Interviewer: What is the target?

Designer: A putative periplasmic or secreted lipoprotein from bacteria, possibly just one domain of it. The binder is a nanobody.

Interviewer: The target's sequence is: MPKRYTSRELIKLAEEYGWELVSVKGDHHNFKHQESRFVVTIVHPQKDVPIGRAVNTVKKIKLEVK

The starting nanobody is: QVQLQESGGGLVQAGGSLRLSCAASERLFSAAAMGWFRQGPGKEREFAAAISRSGGSTYYADSVKGRFTISRDNDKNTVYLQMNSLKPDDTAVYYCAATYSRRSRSLINPDYYIYWGQGTQVTVSS

Folding the sequences together gives this model.
Amino acid sequence: MPKRYTSRELIKLAEEYGWELVSVKGDHHNFKHQESRFVVTIVHPQKDVPIGRAVNTVKKIKLEVK
Amino acid sequence: QVQLQESGGGLVQAGGSLRLSCAASERLFSAAAMGWFRQGPGKEREFAAAISRSGGSTYYADSVKGRFTISRDNDKNTVYLQMNSLKPDDTAVYYCAATYSRRSRSLINPDYYIYWGQGTQVTVSS
Repeated sequence: MPKRYTSRELIKLAEEYGWELVSVKGDHHNFKHQESRFVVTIVHPQKDVPIGRAVNTVKKIKLEVK
Repeated sequence: QVQLQESGGGLVQAGGSLRLSCAASERLFSAAAMGWFRQGPGKEREFAAAISRSGGSTYYADSVKGRFTISRDNDKNTVYLQMNSLKPDDTAVYYCAATYSRRSRSLINPDYYIYWGQGTQVTVSS
């Protein structure tokens, strides 16, 4: 079974991998990393992030998407 | 890792005062609003006080208004909770927490807080 993520866990993971918060709009938390062209957006709070979205977000956080 | 560290808890007589401190990393402190929550014996964690990222706005639970004062010292990356006129009902573990939320009504809701300290015990005897 893939790991289930809360939005809190995703934000912590992003900051652990060096992503920095650049804006908050409503519940949308927007992060950037100097080694990535993407913006990672995490809706928070969200107790149970849908598995597909979480997998894709984790890949971006870990810099596994070009 | 980014952490919050509370200090200043202890045993105090009713009517007394304590000041709690919460130290944070510079990165977190500059980006976040800060809150204090408390959990008494057999109770759910409840909101006590919060201060906006800028320090321009403060918020208090009705049960502590007029007795508690939250403040922030940006040079020390530290938030304080001055607790005066303490009552036995104030006995609890006090937690410092940080949120990136920009909405005032979110500051009373623990679900919006991302980072939490370990807690510090405050015991008020009669």

Where is the site?

Designer: It spans the target's helical R8, I11, K12 and E15, strand residues L21, V24 and H29, and loop residues G26, D27, H44, P45 and K47. Numbering is sequential along each chain, with no antibody scheme. All structures and outcomes here are computed, and none is measured.

Interviewer: The first trial changes the nanobody's CDR3 loop: Y to A at position 100 and D to I at 111. What happens?

Designer: Predicted affinity decreases sharply. Y100 hydrogen-bonds to the target's E15 and rests against E15, L21 and H29, while D111 only grazes H44 and P45. The variant has no reliable pose. Losing the ring is the likelier cause, though the replacements are not separated.

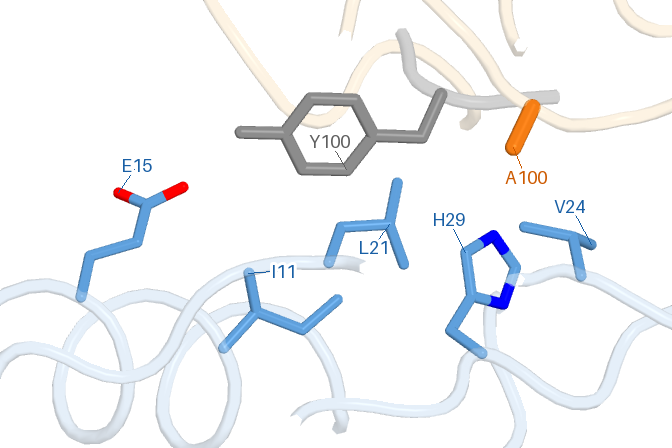
Y to A at 100 near target E15, L21 and H29, with the old side chain gray, the new one orange and target residues blue. Throughout, dashed lines are the polar contacts of just the one model drawn; the discussion ignores those that don't recur across predictions.

Interviewer: And Y to L at 112 with I to V at 114, also in CDR3?

Designer: The modelled interaction gets much weaker. Y112 lies against the target's P45 and I114 against I11 and H44, with their backbones bonding to H44 and R8 respectively. No dependable pose remains, perhaps because smaller side chains cannot hold that backbone in place.

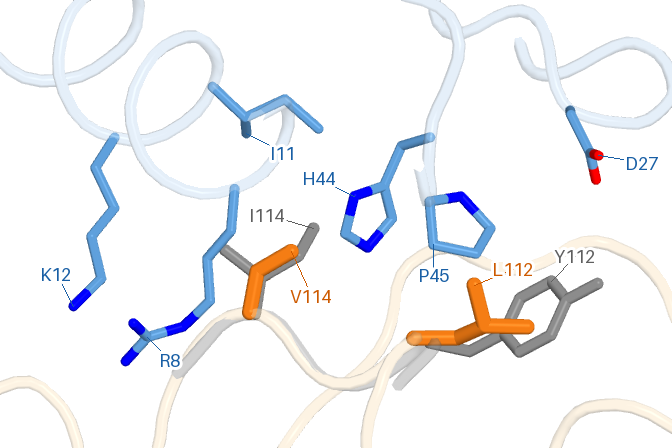
Y to L at 112 and I to V at 114, overlaid on the earlier pose near target R8, I11, H44 and P45.

Interviewer: What about Y to F at 100 with Y to H at 115, at the end of CDR3?

Designer: This is expected to be a far weaker binder. F100 still meets the target's L21 and H29 but, lacking a hydroxyl, loses E15. H115 keeps tyrosine's hydrogen bond to E15 but not its packing against K12 and E15. Y112's backbone bond to H44 also disappears.

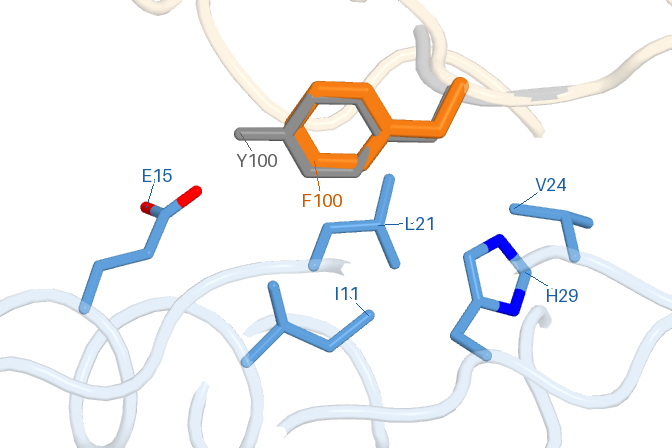
Y to F at 100, with target E15, L21 and H29.

Interviewer: Next come R to S at 27 in CDR1, R to Y at 103 in CDR3 and Y to R at 115.

Designer: Together they are computed to be highly unfavorable, leaving no trustworthy pose. R103 only brushes the target's G26, but R27 forms a salt bridge with E15, which Y115 also binds. Replacing two partners of that glutamate may be the problem.

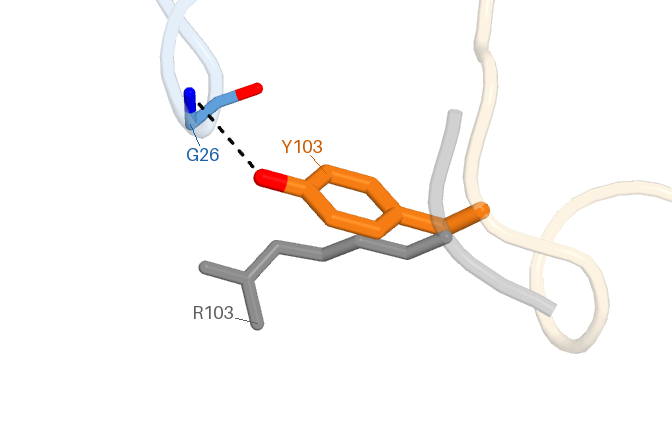
R to Y at 103, with target G26.

Interviewer: How about A to N at 31 and A to S at 32 in CDR1, with S to Q at 101 in CDR3?

Designer: Predicted affinity increases, and this becomes the current lead. None of the old residues has a steady contact. N31 now rests on the target's L21, and the longer, polar Q101 just reaches G26, D27, H29 and H44, while S32 stays clear. The added reach may help, but the credit belongs to the set.

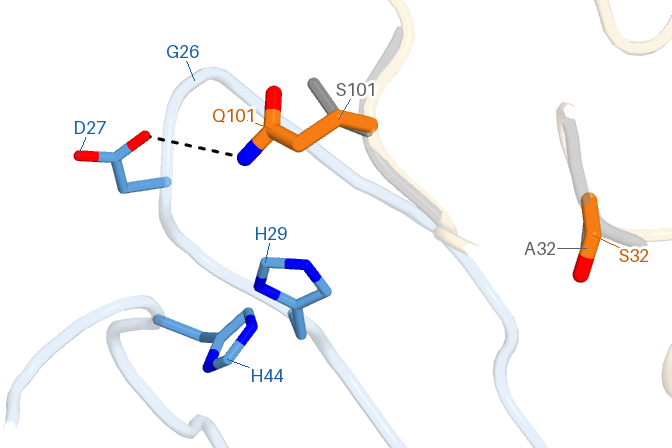
S to Q at 101 and A to S at 32, with target G26, D27, H29 and H44.

Interviewer: On that lead, what of N to Y at 31, Y to F at 100 and D to G at 111?

Designer: The modelled interaction weakens greatly, with no credible pose. In the lead, N31 touches the target's L21, Y100 bonds to E15, and D111 forms a salt bridge with K47. Phenylalanine and glycine cannot supply those two polar links.

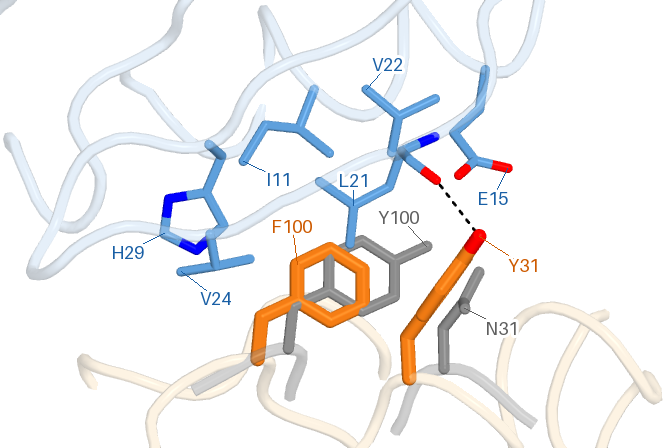
Y to F at 100 and N to Y at 31, with target E15, L21, V22 and H29.

Interviewer: And Y to P at 100 alone?

Designer: Predicted affinity decreases steeply, and the pose becomes uncertain. Proline has neither a hydroxyl for the target's E15 nor an aromatic face for L21 and H29, and it may also bend the loop.

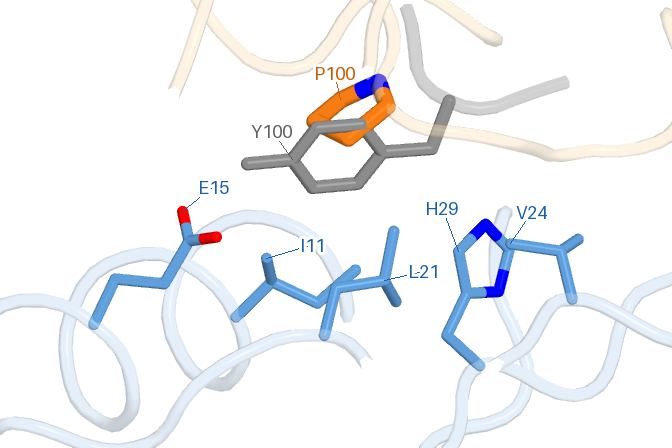
Y to P at 100, overlaid on the earlier pose near target E15, L21 and H29.

Interviewer: What does Y to H at 115 do by itself?

Designer: It gives what is expected to be a weaker binder. Histidine keeps the contact with the target's K12 and the hydrogen bond to E15, but no longer packs against E15. D111 gains a backbone bond to H44, yet tyrosine's larger ring seems to matter more.

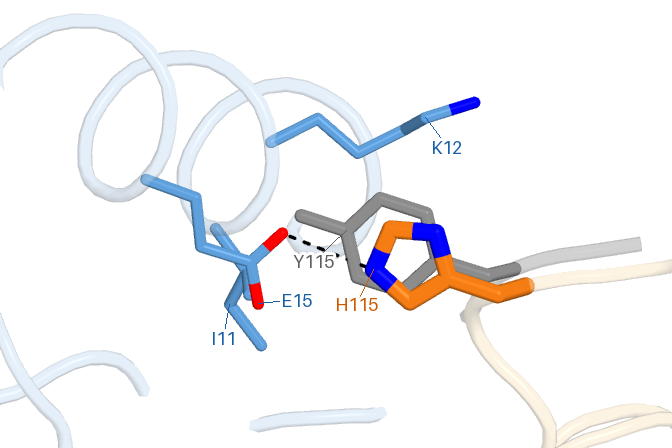
Y to H at 115, with target I11, K12 and E15.

Interviewer: Take Y to W at 100 with R to N at 102, in CDR3.

Designer: That pair is computed to be very unfavorable. W100 leaves the target's E15 and H29 and lies along L21 through V24, while N102 loses arginine's faint touch on V24. The nanobody's R27, D111 and Y113 gain hydrogen bonds, but N31 leaves L21, and Y112 and I114 lose their backbone bonds. The bulkier ring may be shifting the whole interface.

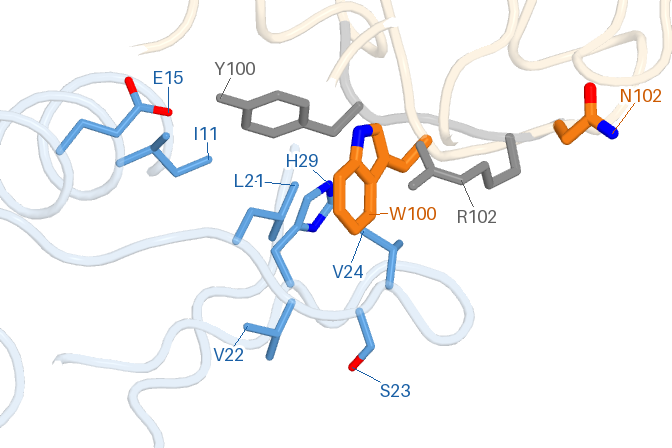
Y to W at 100 and R to N at 102, with target E15, L21, V24 and H29.

Interviewer: What about D to N at 111 with I to R at 114?

Designer: Predicted affinity falls a long way, and no reliable pose emerges. Asparagine lacks the charge that pairs with the target's K47. Arginine puts a positive charge where isoleucine meets the hydrophobic I11, close to R8 and K12, which plausibly repel it.

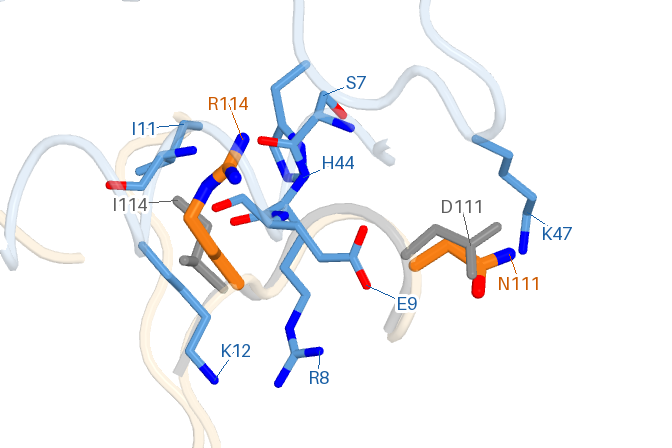
I to R at 114 and D to N at 111, overlaid on the earlier pose near target R8, I11, K12 and K47.

Interviewer: And Y to F at 112?

Designer: The modelled interaction becomes much weaker, without a dependable pose. Phenylalanine should be able to keep both the backbone bond to the target's H44 and the packing on P45, so the contacts do not explain why the hydroxyl matters.

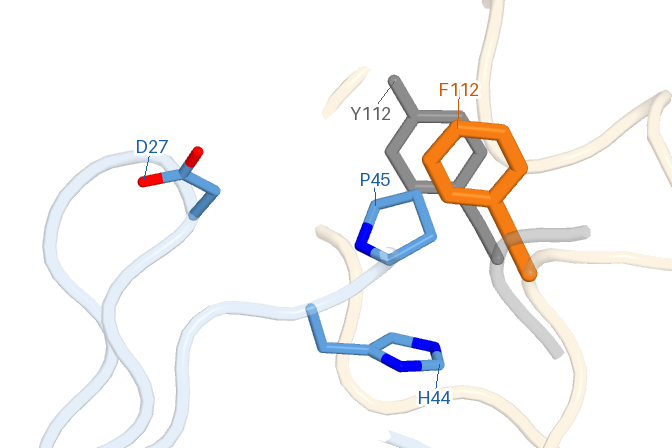
Y to F at 112, with target D27, H44 and P45.

Interviewer: How does R to D at 102 fare?

Designer: It is computed to be favorable and joins the current lead. Arginine only skims the target's V24, and aspartate has no steady contact, but neighboring Q101 now packs against H29. The replacement may help by settling the loop, or by reducing positive charge near a lysine-rich target.

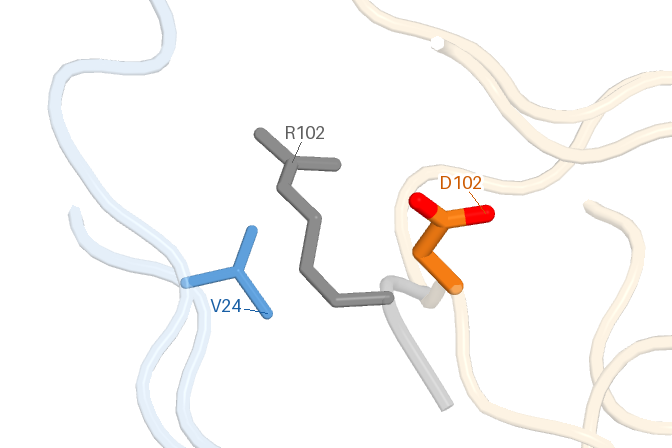
R to D at 102, with target V24.

Interviewer: Then S to G at 30 in CDR1, with R to S at 103?

Designer: The modelled interaction gets stronger, so both are carried forward. Neither position holds a steady target contact before or after, which leaves the gain unexplained by contacts. Loop flexibility or the loss of another positive charge could contribute.

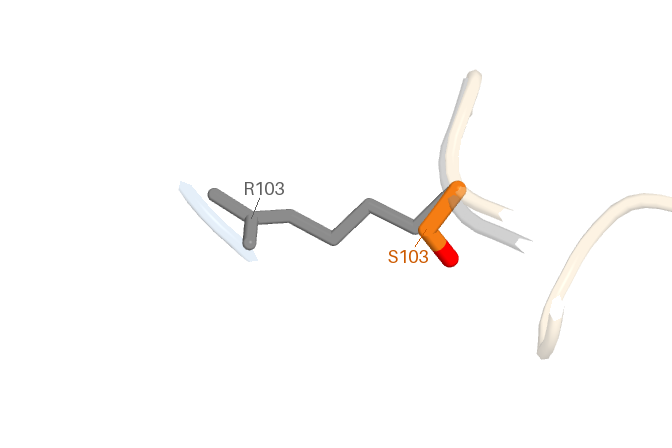
R to S at 103, with no target residue close enough to draw.

Interviewer: What follows from Y to D at 100 with D to W at 111?

Designer: A large decrease in predicted affinity, and no convincing pose. Aspartate removes the ring from the target's L21 and H29 and brings a like charge toward E15. Tryptophan adds bulk where D111 now only grazes H44, P45 and K47.

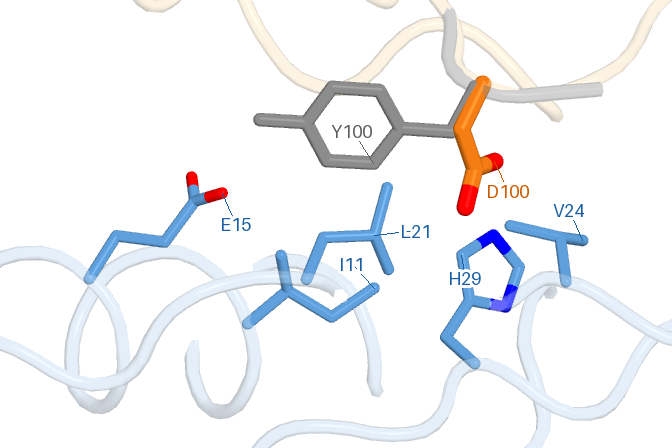
Y to D at 100, overlaid on the earlier pose near target E15, L21 and H29.

Interviewer: And R to M at 105 in CDR3, with Y to Q at 115?

Designer: The result is expected to be a much weaker binder, with its pose unresolved. In the current lead, R105 forms a salt bridge with the target's D27, which neutral methionine cannot do. Glutamine could hydrogen-bond to E15 but has no ring to lay against K12.

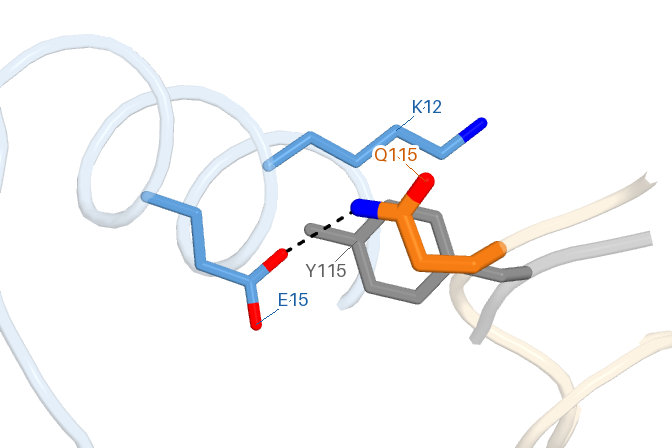
Y to Q at 115, with target K12 and E15.

Interviewer: Suppose R to K at 105 comes with I to K at 114.

Designer: The combination is computed to be strongly unfavorable and yields no reliable pose. Lysine at 105 keeps a charge for the target's D27, so I suspect 114 more, where a cation again replaces the hydrophobic partner of I11 and H44.

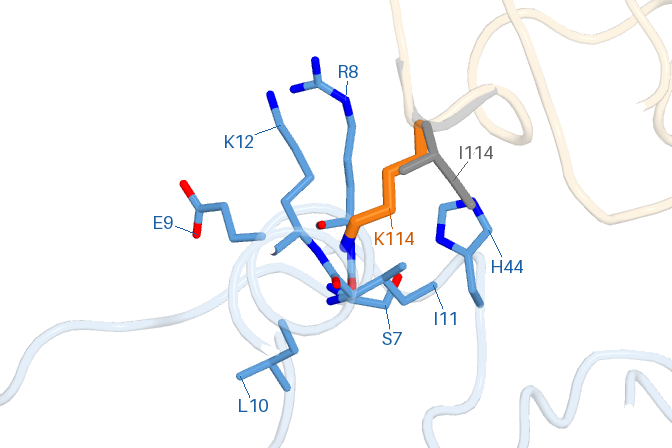
I to K at 114, overlaid on the earlier pose near target R8, I11, K12 and H44.

Interviewer: What about Y to L at 112 with Y to N at 115?

Designer: Predicted affinity drops heavily, and no pose is credible. Both rings go, one from the target's P45 and one from K12 and E15. Other replacements at each position are unfavorable alone, so both may contribute here.

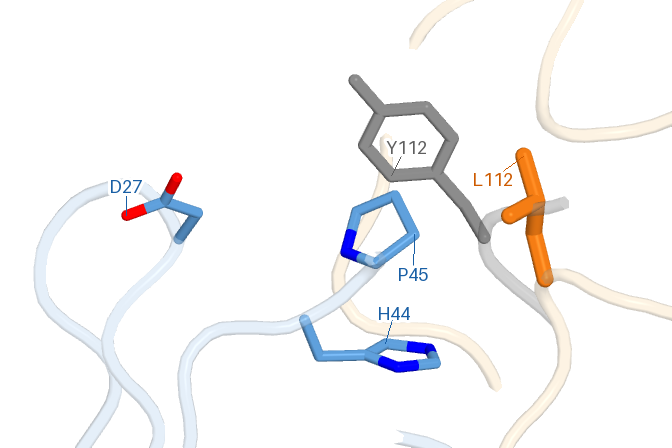
Y to L at 112, with target D27, H44 and P45.

Interviewer: And Y to D at 113, in CDR3?

Designer: The modelled interaction is far weaker, with no settled pose. Y113 makes only glancing contact with the target's R8 and H44, which hardly accounts for this. Its ring may support the loop between Y112 and I114.

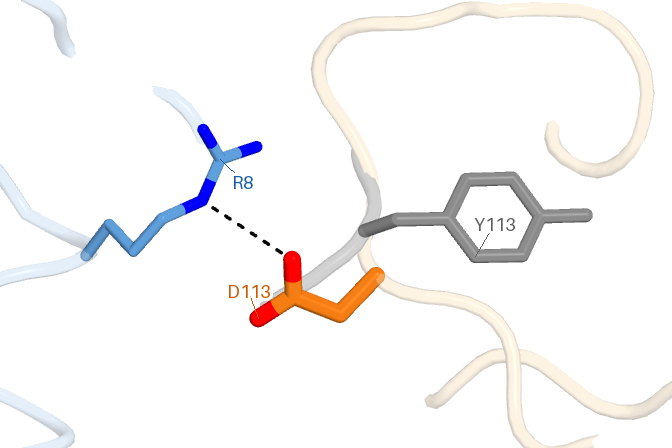
Y to D at 113, with target R8.

Interviewer: What does D to S at 111 do?

Designer: Predicted affinity is essentially unchanged, and the current lead keeps aspartate. Serine still brushes the target's H44 and P45 and loses only a faint contact with K47, suggesting that the charge is dispensable in this design.

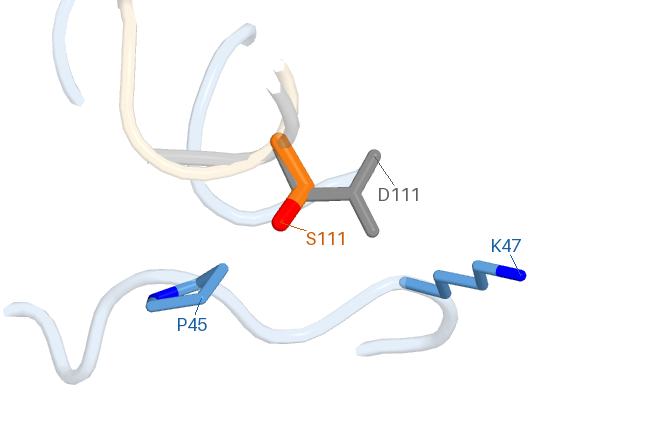
D to S at 111, with target P45 and K47.

Interviewer: Which design is best overall?

Designer: The one carrying G30, N31, S32, Q101, D102 and S103. Its modelled interface is confident, and it is expected to be a far stronger binder than the start.

Its sequence is: QVQLQESGGGLVQAGGSLRLSCAASERLFGNSAMGWFRQGPGKEREFAAAISRSGGSTYYADSVKGRFTISRDNDKNTVYLQMNSLKPDDTAVYYCAATYQDSSRSLINPDYYIYWGQGTQVTVSS

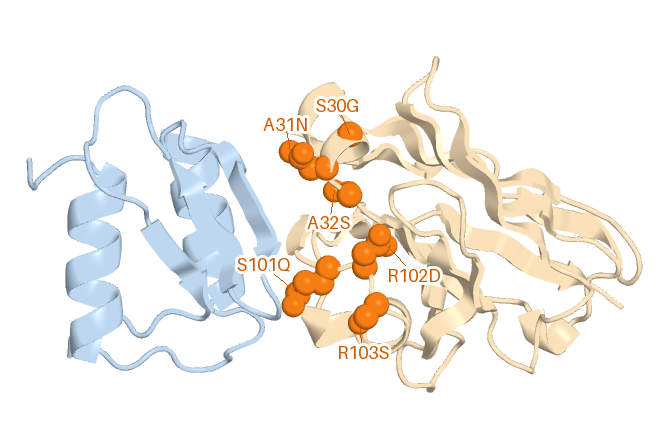
The whole final complex, with the target pale blue, the nanobody pale orange and side chains that differ from the start as orange spheres.

Interviewer: So what does this target want from a binder?

Designer: The predictions favor surrounding its E15 with the nanobody's R27, Y100 and Y115, the tyrosines supplying both hydrogen bonds and packing. They favor tyrosine at 112 and isoleucine at 114, covering the target's P45 and I11 while their backbones bond to H44 and R8, with tyrosine kept at 113 between them.

In the best design, Q101 hydrogen-bonds to the target's D27 and the backbones of G26 and H44, and packs against H29, while R105 pairs with D27. That suggests a long polar side chain at 101 and a positive one at 105, though neither is tested alone.

The computed gains come from positions that start with little or no contact, including small polar or acidic residues in place of arginine at 102 and 103. The predictions argue against replacing those four tyrosines, even with other aromatics, and against positive charge at 114.